Side-chain replacements in a minibinder against a fungal DUF1783 protein

The target was a DUF1783-domain-containing protein from Agaricomycotina.

Target sequence: MNAERLSSSVVQQLSSRLKLDPRLVPVLGERVRLEPRWWALGEPYISGAVNLLQGNVDVSFRIQGSRGKGTLYFTSIRQEKGAPFTILRFKVICDDGTVVSLLPNES

Starting binder sequence: SRREAMNQIQILIFAYMLGFLLADDLGETEEYLREMFESILAVIRRYRLSRRERREALRLARRHWMDLFRENDPDGEARRIFERLFRRAWREVN

A model of the two together, with the target as the first chain:
């Protein structure tokens, strides 16, 4: 497994977790996606740092579905190339106040 | 600063890759990818990146998107659109 595949793997795992979590569907609805043009509106809905070569990710940004919107928080790190990723933060804070933790040990 | 610009560009790449995977039907793949490249170019202009830095930013996007397409573009359509848009953006920064 080489460096150019690591960011894709993290993104795919994140996508799968977001699509499959049954607690998000009642609040956000279907077709959960990033808010269109969130970066162009001057609002800081996205923040953090991404090291695509190391594969470390620390981001937050807006997402929306057919029923509502929320803010995704995701942090993962890797001790060294080839090591498994550790997820440090993984949750959605919905605009209605609902908090859904997506951490593996908080199912 | 240059580090600040590259950080923003990496976040943009990550966000657009995630959105690509989250969408079951983007509807308009070309418009979506064009928006990403326009966003990257906007950061390049805002921070007045050098030619080397502009090339680095575009190559970074290409590296990660090509990796994404290996598993998520079975008919090659999005890859071809990306490559065309990449070449356009490349000409604009050189």
């Amino acid at each position: 497994m080489n460096a150019e595949r690591l960011s894709s793997s993290v993104v795919q795992q994140l996508s799968s977790r977001l699509k499959l979590d049954p607690r998000l569907v009642p609040v956000l609805g279907e077709r959960v996606r990033l808010e269109p043009r969130w970066w162009a509106l001057g609002e800081p809905y996205i923040s953090g740092a991404v090291n695509l070569l190391q594969g470390n990710v620390d981001v937050s940004f807006r997402i929306q579905g057919s029923r509502g919107k929320g803010t995704l928080y995701f942090t993962s790190i890797r001790q060294e190339k080839g090591a498994p990723f550790t997820i440090l933060r993984f949750k959605v804070i919905c605009d209605d106040g609902t908090v859904v933790s997506l951490l593996p040990n908080e199912s | 600063s240059r580090r600040e610009a590259m950080n923003q560009i990496q976040i943009l790449i990550f966000a657009y890759m995630l959105g690509f995977l989250l969408a079951d039907d983007l509807g308009e793949t070309e418009e979506y990818l064009r928006e990403m490249f326009e966003s990257i170019l906007a950061v390049i202009r805002r921070y007045r990146l050098s030619r080397r830095e502009r090339r680095e930013a575009l190559r970074l996007a290409r590296r990660h998107w090509m990796d994404l397409f290996r598993e998520n573009d079975p008919d090659g359509e999005a890859r071809r659109i990306f490559e065309r848009l990449f070449r356009r953006a490349w000409r604009e920064v050189n």

All structures were generated by computation, and all binding effects were predicted from them rather than measured.

1. The first round tested p.Leu21Ile in binder helix 1, where leucine lay against target Val11, Gln12 and Ser15 and made a backbone hydrogen bond to Lys19. After the replacement, predicted affinity was lower than that of the starting design, which remained the running best. The variant could not be placed reliably on the target. Branching close to the backbone may have suited this helical site poorly.

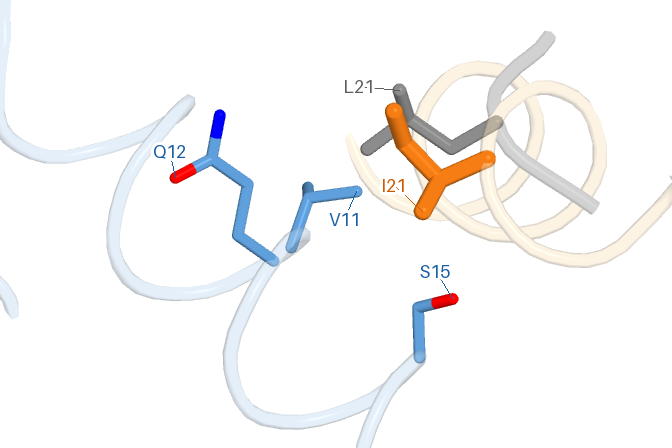
The p.Leu21Ile site, with the old side chain in gray, the new one in orange, and target Val11, Gln12 and Ser15 in blue. Each close-up shows one of several predicted models, with close polar atoms joined by dashes; a bond that most other predictions lack is treated as absent in the text.

2. The replacement p.Leu21Gly removed the same side chain from beside target Val11, Gln12 and Ser15. It was predicted to make the design bind worse, and no dependable pose emerged. Together with the isoleucine result, this suggested that the site favored leucine's particular shape or its tendency to form a helix.

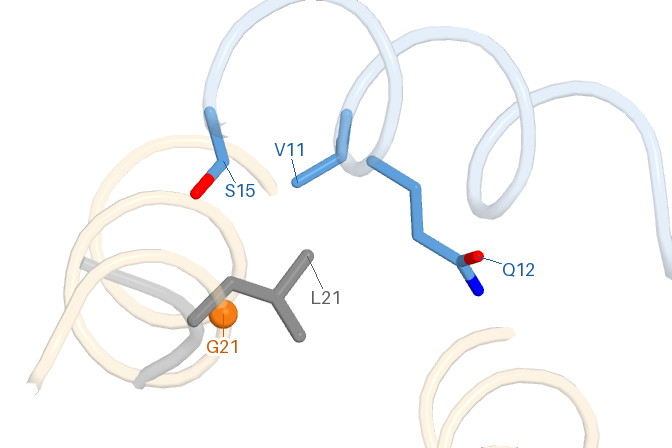
The p.Leu21Gly variant laid onto the earlier pose, beside target Val11, Gln12 and Ser15.

3. In helix 1, p.Leu12Gly removed a side chain that rested on target loop residues Trp38 and Trp39. Carrying it, the binder was impaired in predicted binding relative to the running best. Its placement was uncertain, but glycine presumably left the indole rings less covered and the helix more flexible.

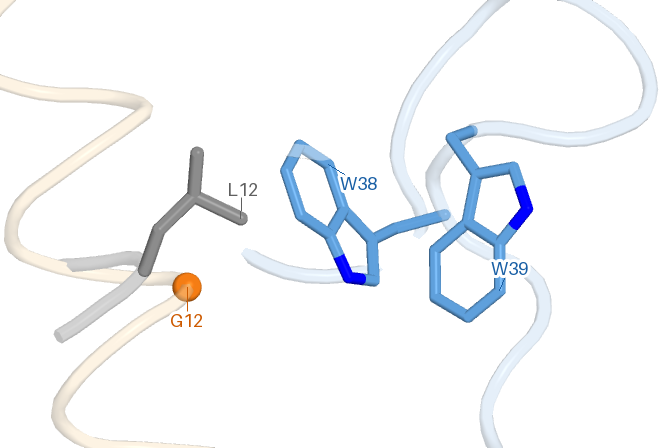
The p.Leu12Gly site with target Trp38 and Trp39.

4. The next replacement, p.Met17Arg, altered a helix 1 residue that touched target Val11. The computed verdict was a loss. No trustworthy pose was obtained, although the cost of burying a charge beside valine offered a plausible reason.

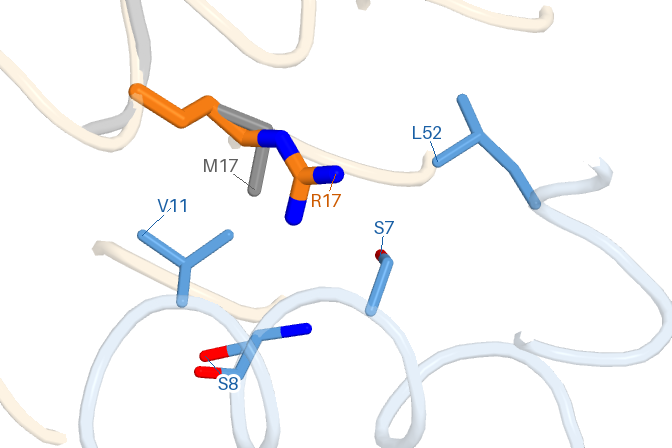
The p.Met17Arg variant overlaid on the earlier pose, with target Ser7, Ser8, Val11 and Leu52.

5. In helix 3, p.Leu68Ser replaced a leucine that only grazed target Ser8 and Gln12. Afterward, predicted affinity was lower, and the starting design still stood. The variant had no reliable pose, and such light contacts hardly explained the loss. Leucine may instead have supported the binder's own fold.

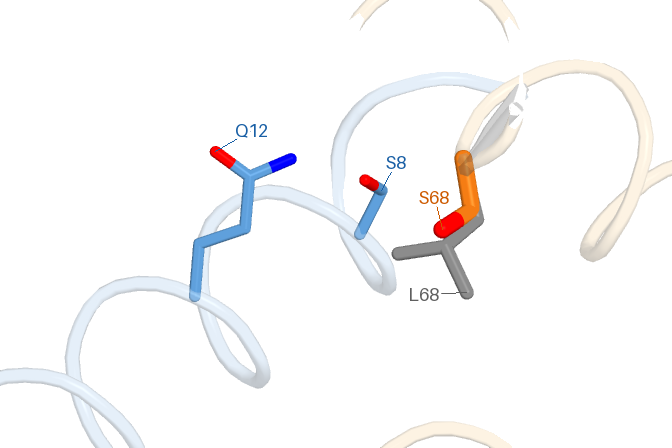
The p.Leu68Ser variant laid onto the earlier pose, near target Ser8 and Gln12.

6. The replacement p.Tyr16Gly removed a helix 1 tyrosine that leaned on target Trp39 and hydrogen-bonded to it. It was predicted to make the design bind far better, and the variant became the running best. Gly16 scarcely reached Trp39, but target Arg33 gained a backbone hydrogen bond from binder Leu22 and salt bridges with binder Asp24 and Glu28. Binder Asp24 gave up its bridge to target Lys19, binder Ser39 its packing against Trp39, and binder Glu71 its hydrogen bond to target Gln12. The bulky ring had perhaps kept the binder from settling toward Arg33.

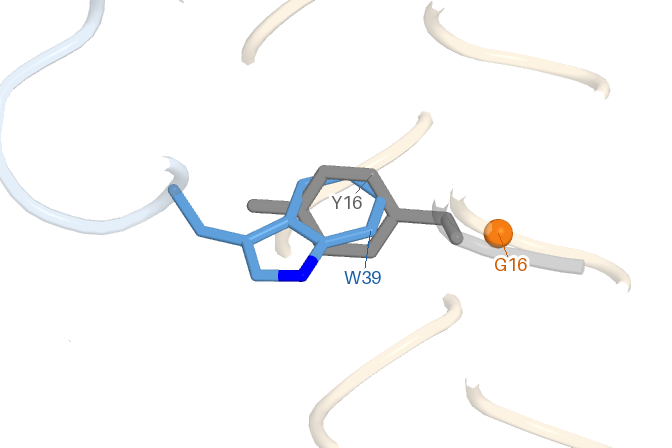
The p.Tyr16Gly site with target Trp39.

7. In helix 2, p.Arg46Gly removed an arginine that brushed target Gly42. Carrying it, the binder was essentially unchanged in predicted binding, and the replacement was not kept. Gly46 made no persistent target contact, consistent with a peripheral position that contributed little.

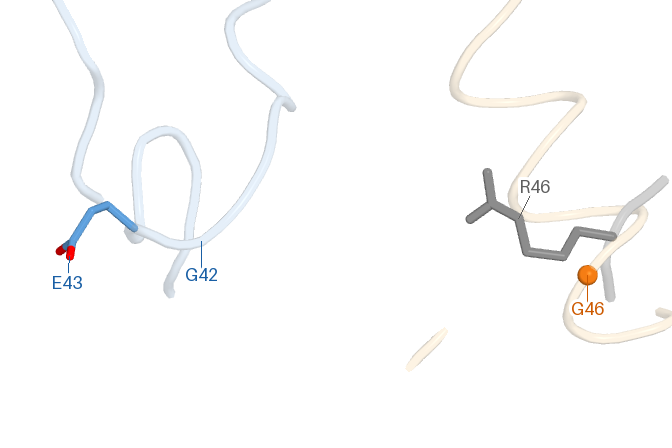
The p.Arg46Gly site with target Gly42 and Glu43.

8. This round combined p.Leu21Asn/p.Leu22Pro in helix 1. Binder Leu21 had covered target Val11, Gln12 and Ser15, while binder Leu22 had met target Ser15, Lys19 and Arg33. The computed verdict was a large loss. The pose shifted, leaving Asn21 just within reach of Lys19 and Pro22 of Gln12. Despite new packing elsewhere, both salt bridges to Arg33 vanished. Lost nonpolar surface and helix distortion by proline were both plausible causes, but could not be separated.

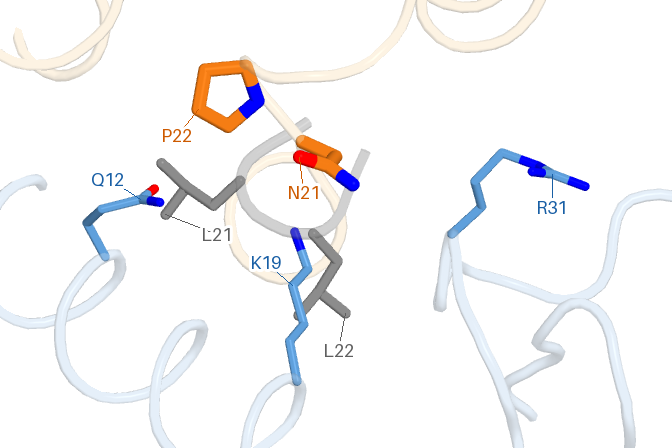
The p.Leu21Asn/p.Leu22Pro sites, with the old binder laid onto the new pose beside target Gln12, Lys19 and Arg31.

9. The replacement p.Leu22Lys changed only the leucine lying against target Ser15, Lys19 and Arg33. After it, predicted affinity was far lower. The bound arrangement was uncertain, but a positive charge between lysine and arginine would probably have been repelled.

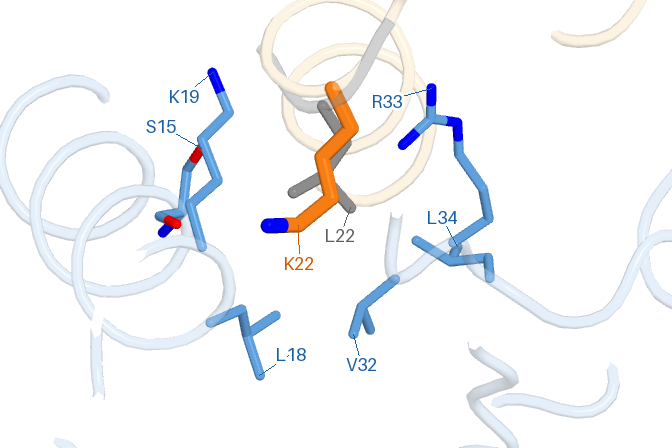
The p.Leu22Lys variant overlaid on the earlier pose, with target residues including Ser15, Lys19 and Arg33.

10. The pair p.Ala15Val/p.Glu77Arg altered a helix 1 alanine touching target Trp38 and Trp39, and a helix 4 glutamate with no lasting target contact. Together they were predicted to make the design bind better, and both entered the running best. Val15 reached target Leu34, Trp38, Ile46 and Phe61, whereas Arg77 found no steady partner. Fuller occupation of a hydrophobic hollow was a reasonable explanation, although neither replacement was tested alone.

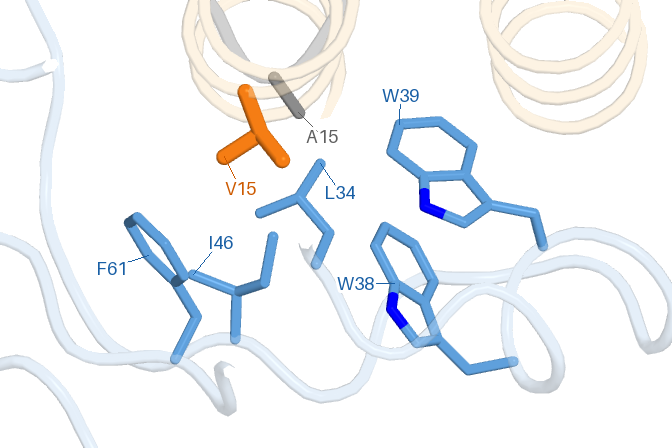
The p.Ala15Val site with target Leu34, Trp38, Trp39, Ile46 and Phe61.

11. In helix 3, p.Asp67Glu lengthened an acidic residue that touched target Leu6 and hydrogen-bonded to Ser8. Carrying it, the binder was about level with the running best in predicted binding, so aspartate stayed. Glu67 lay against target Glu4 and Arg5, forming a salt bridge with the latter. Repulsion from Glu4 may have offset that attraction.

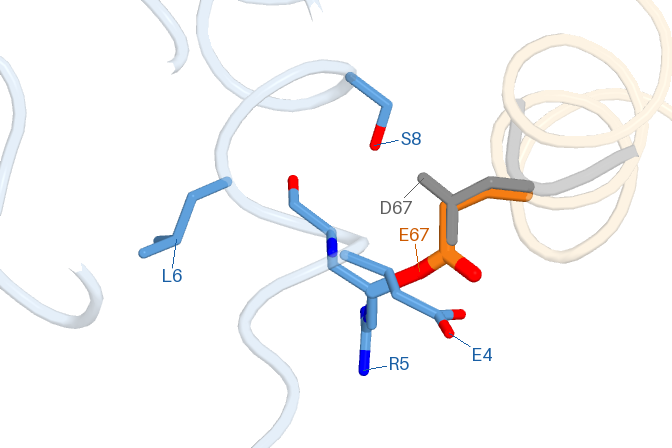
The p.Asp67Glu site with target Glu4, Arg5, Leu6 and Ser8.

12. Also in helix 3, p.His64Phe replaced a histidine resting on target Leu52. The computed verdict was a gain, and the replacement was carried forward. Phe64 contacted target Ala3, Glu4, Ser7, Leu52 and Leu53, and binder Asp67 gained a salt bridge to target Arg5, although binder Leu68 and Asn72 lost contacts with target Gln12. The larger, less polar ring probably fitted better between the target's first helix and its Leu52 loop.

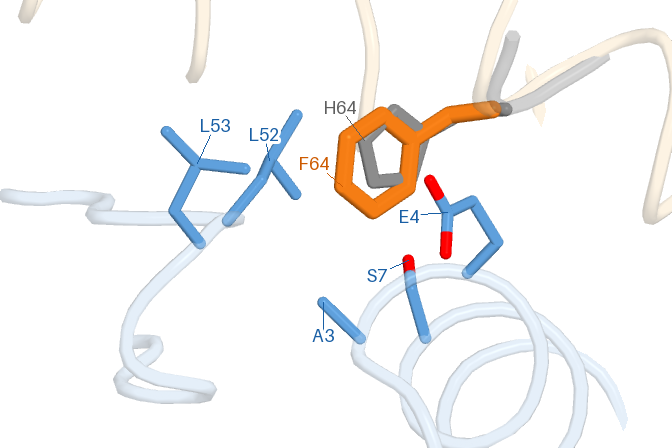
The p.His64Phe site with target Ala3, Glu4, Ser7, Leu52 and Leu53.

13. This round tested p.Ile11Lys/p.Gly16Tyr in helix 1. Binder Ile11 had covered target strand residues Ile46, Gly48 and Val50, while binder Gly16 had skimmed target Trp38. After the replacements, predicted affinity was far lower. Lys11 touched target Pro44, Ile46 and Val50 and hydrogen-bonded to the backbone of Ile46 and Gly48, while Tyr16 held no steady target contact. Those bonds may not have repaid the burial of a charge, but restoring tyrosine also reversed the change from round 6, so lysine could not be singled out.

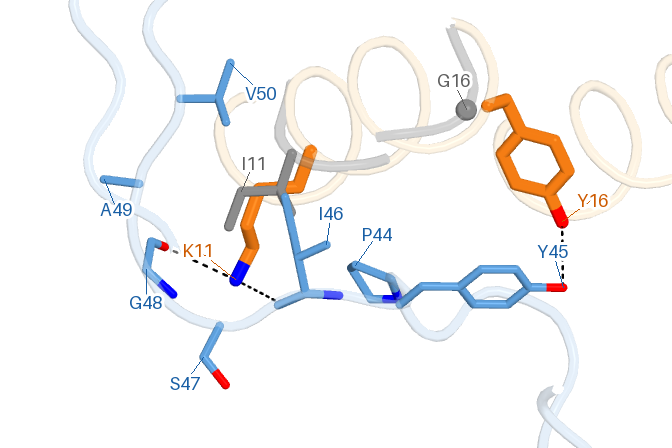
The p.Ile11Lys/p.Gly16Tyr sites with target Pro44 through Val50.

14. The pair p.Phe14Met/p.Glu35Phe spanned binder helices 1 and 2. Phe14 had nestled among target Val10, Val11, Leu14, Leu52 and Val57, while Glu35 had lain on target Trp38 and Trp39, hydrogen-bonding to the former. The computed verdict was a large loss. Met14 contacted only target Val57 and Val59, and Phe35 only Trp39. A less completely filled pocket, the missing hydrogen bond, or both could have been responsible.

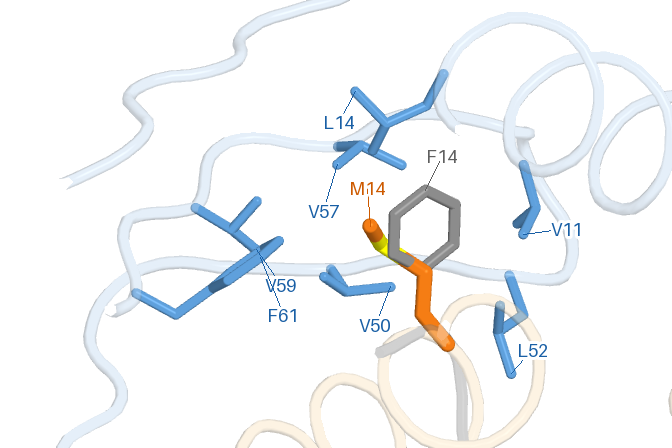
The p.Phe14Met site with target residues including Val11, Leu14, Leu52, Val57 and Val59.

15. In helix 1, p.Gln10Arg replaced a glutamine that lay along target Val50 and Leu52 and hydrogen-bonded to the backbone of each. It was predicted to make the design bind far worse. Arg10 kept the packing but lost the bond to Leu52, and binder Ile11, Leu12 and Val15 lost contact with target Val50, Trp39 and Ile46, respectively. Glutamine's amide, which both donates and accepts hydrogen bonds, probably matched this backbone better than the longer, donor-only arginine side chain.

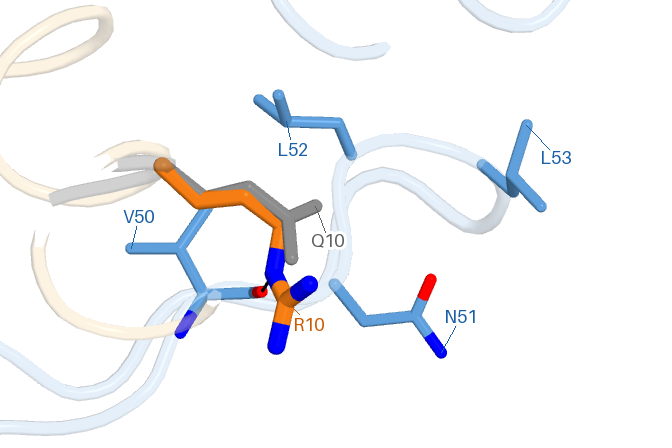
The p.Gln10Arg site with target Val50, Asn51, Leu52 and Leu53.

16. The replacement p.Leu22Trp enlarged the residue adjoining target Ser15, Lys19 and Arg33. Carrying it, the binder was impaired in predicted binding relative to the running best. Trp22 kept the backbone bond to Arg33, hydrogen-bonded to Ser15, and spread onto target Leu18, Val32, Leu34 and Ile63, while binder Leu18 lost contact with target Leu18. The broader contacts did not explain the loss, though the indole may have crowded its neighbor.

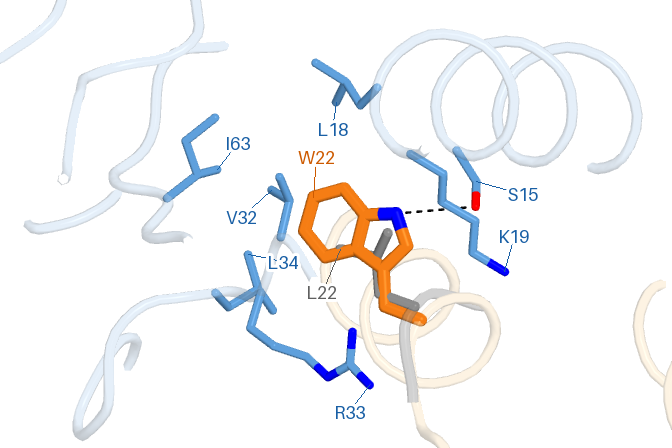
The p.Leu22Trp site with target Ser15, Leu18, Lys19, Val32, Arg33, Leu34 and Ile63.

The best design overall carried p.Ala15Val/p.Tyr16Gly/p.His64Phe/p.Glu77Arg. It was predicted to bind far better than the starting design, and its interface was modelled with confidence.

Final binder sequence: SRREAMNQIQILIFVGMLGFLLADDLGETEEYLREMFESILAVIRRYRLSRRERREALRLARRFWMDLFRENDPDGRARRIFERLFRRAWREVN

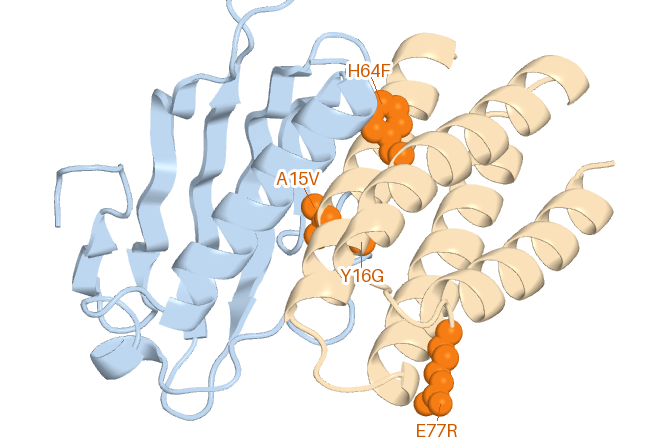
The final complex, with the target in pale blue, the binder in pale orange, and the side chains that differ from the start as orange spheres.

The predictions favored a binder that laid a hydrophobic helix across the target's first helix and neighboring strands. Binder Ile11, Phe14, Val15 and Leu18 formed the center of that face, flanked by nonpolar Leu12 and Met17, with leucine preferred over every alternative tried at positions 21 and 22. They also favored glycine over tyrosine at binder position 16, and a nonpolar aromatic ring at position 64 beside target Leu52 and Leu53.

The favored polar groups had specific partners. The amides of binder Asn7 and Gln10 met the target backbone from Gly48 to Leu52, acidic binder Asp24 and Glu28 paired with target Arg33, and binder Asp67 paired with target Arg5. The predictions argued against positive charge at binder positions 10, 17 and 22, and less certainly 11, as well as glycine at 12 or 21 and tryptophan at 22.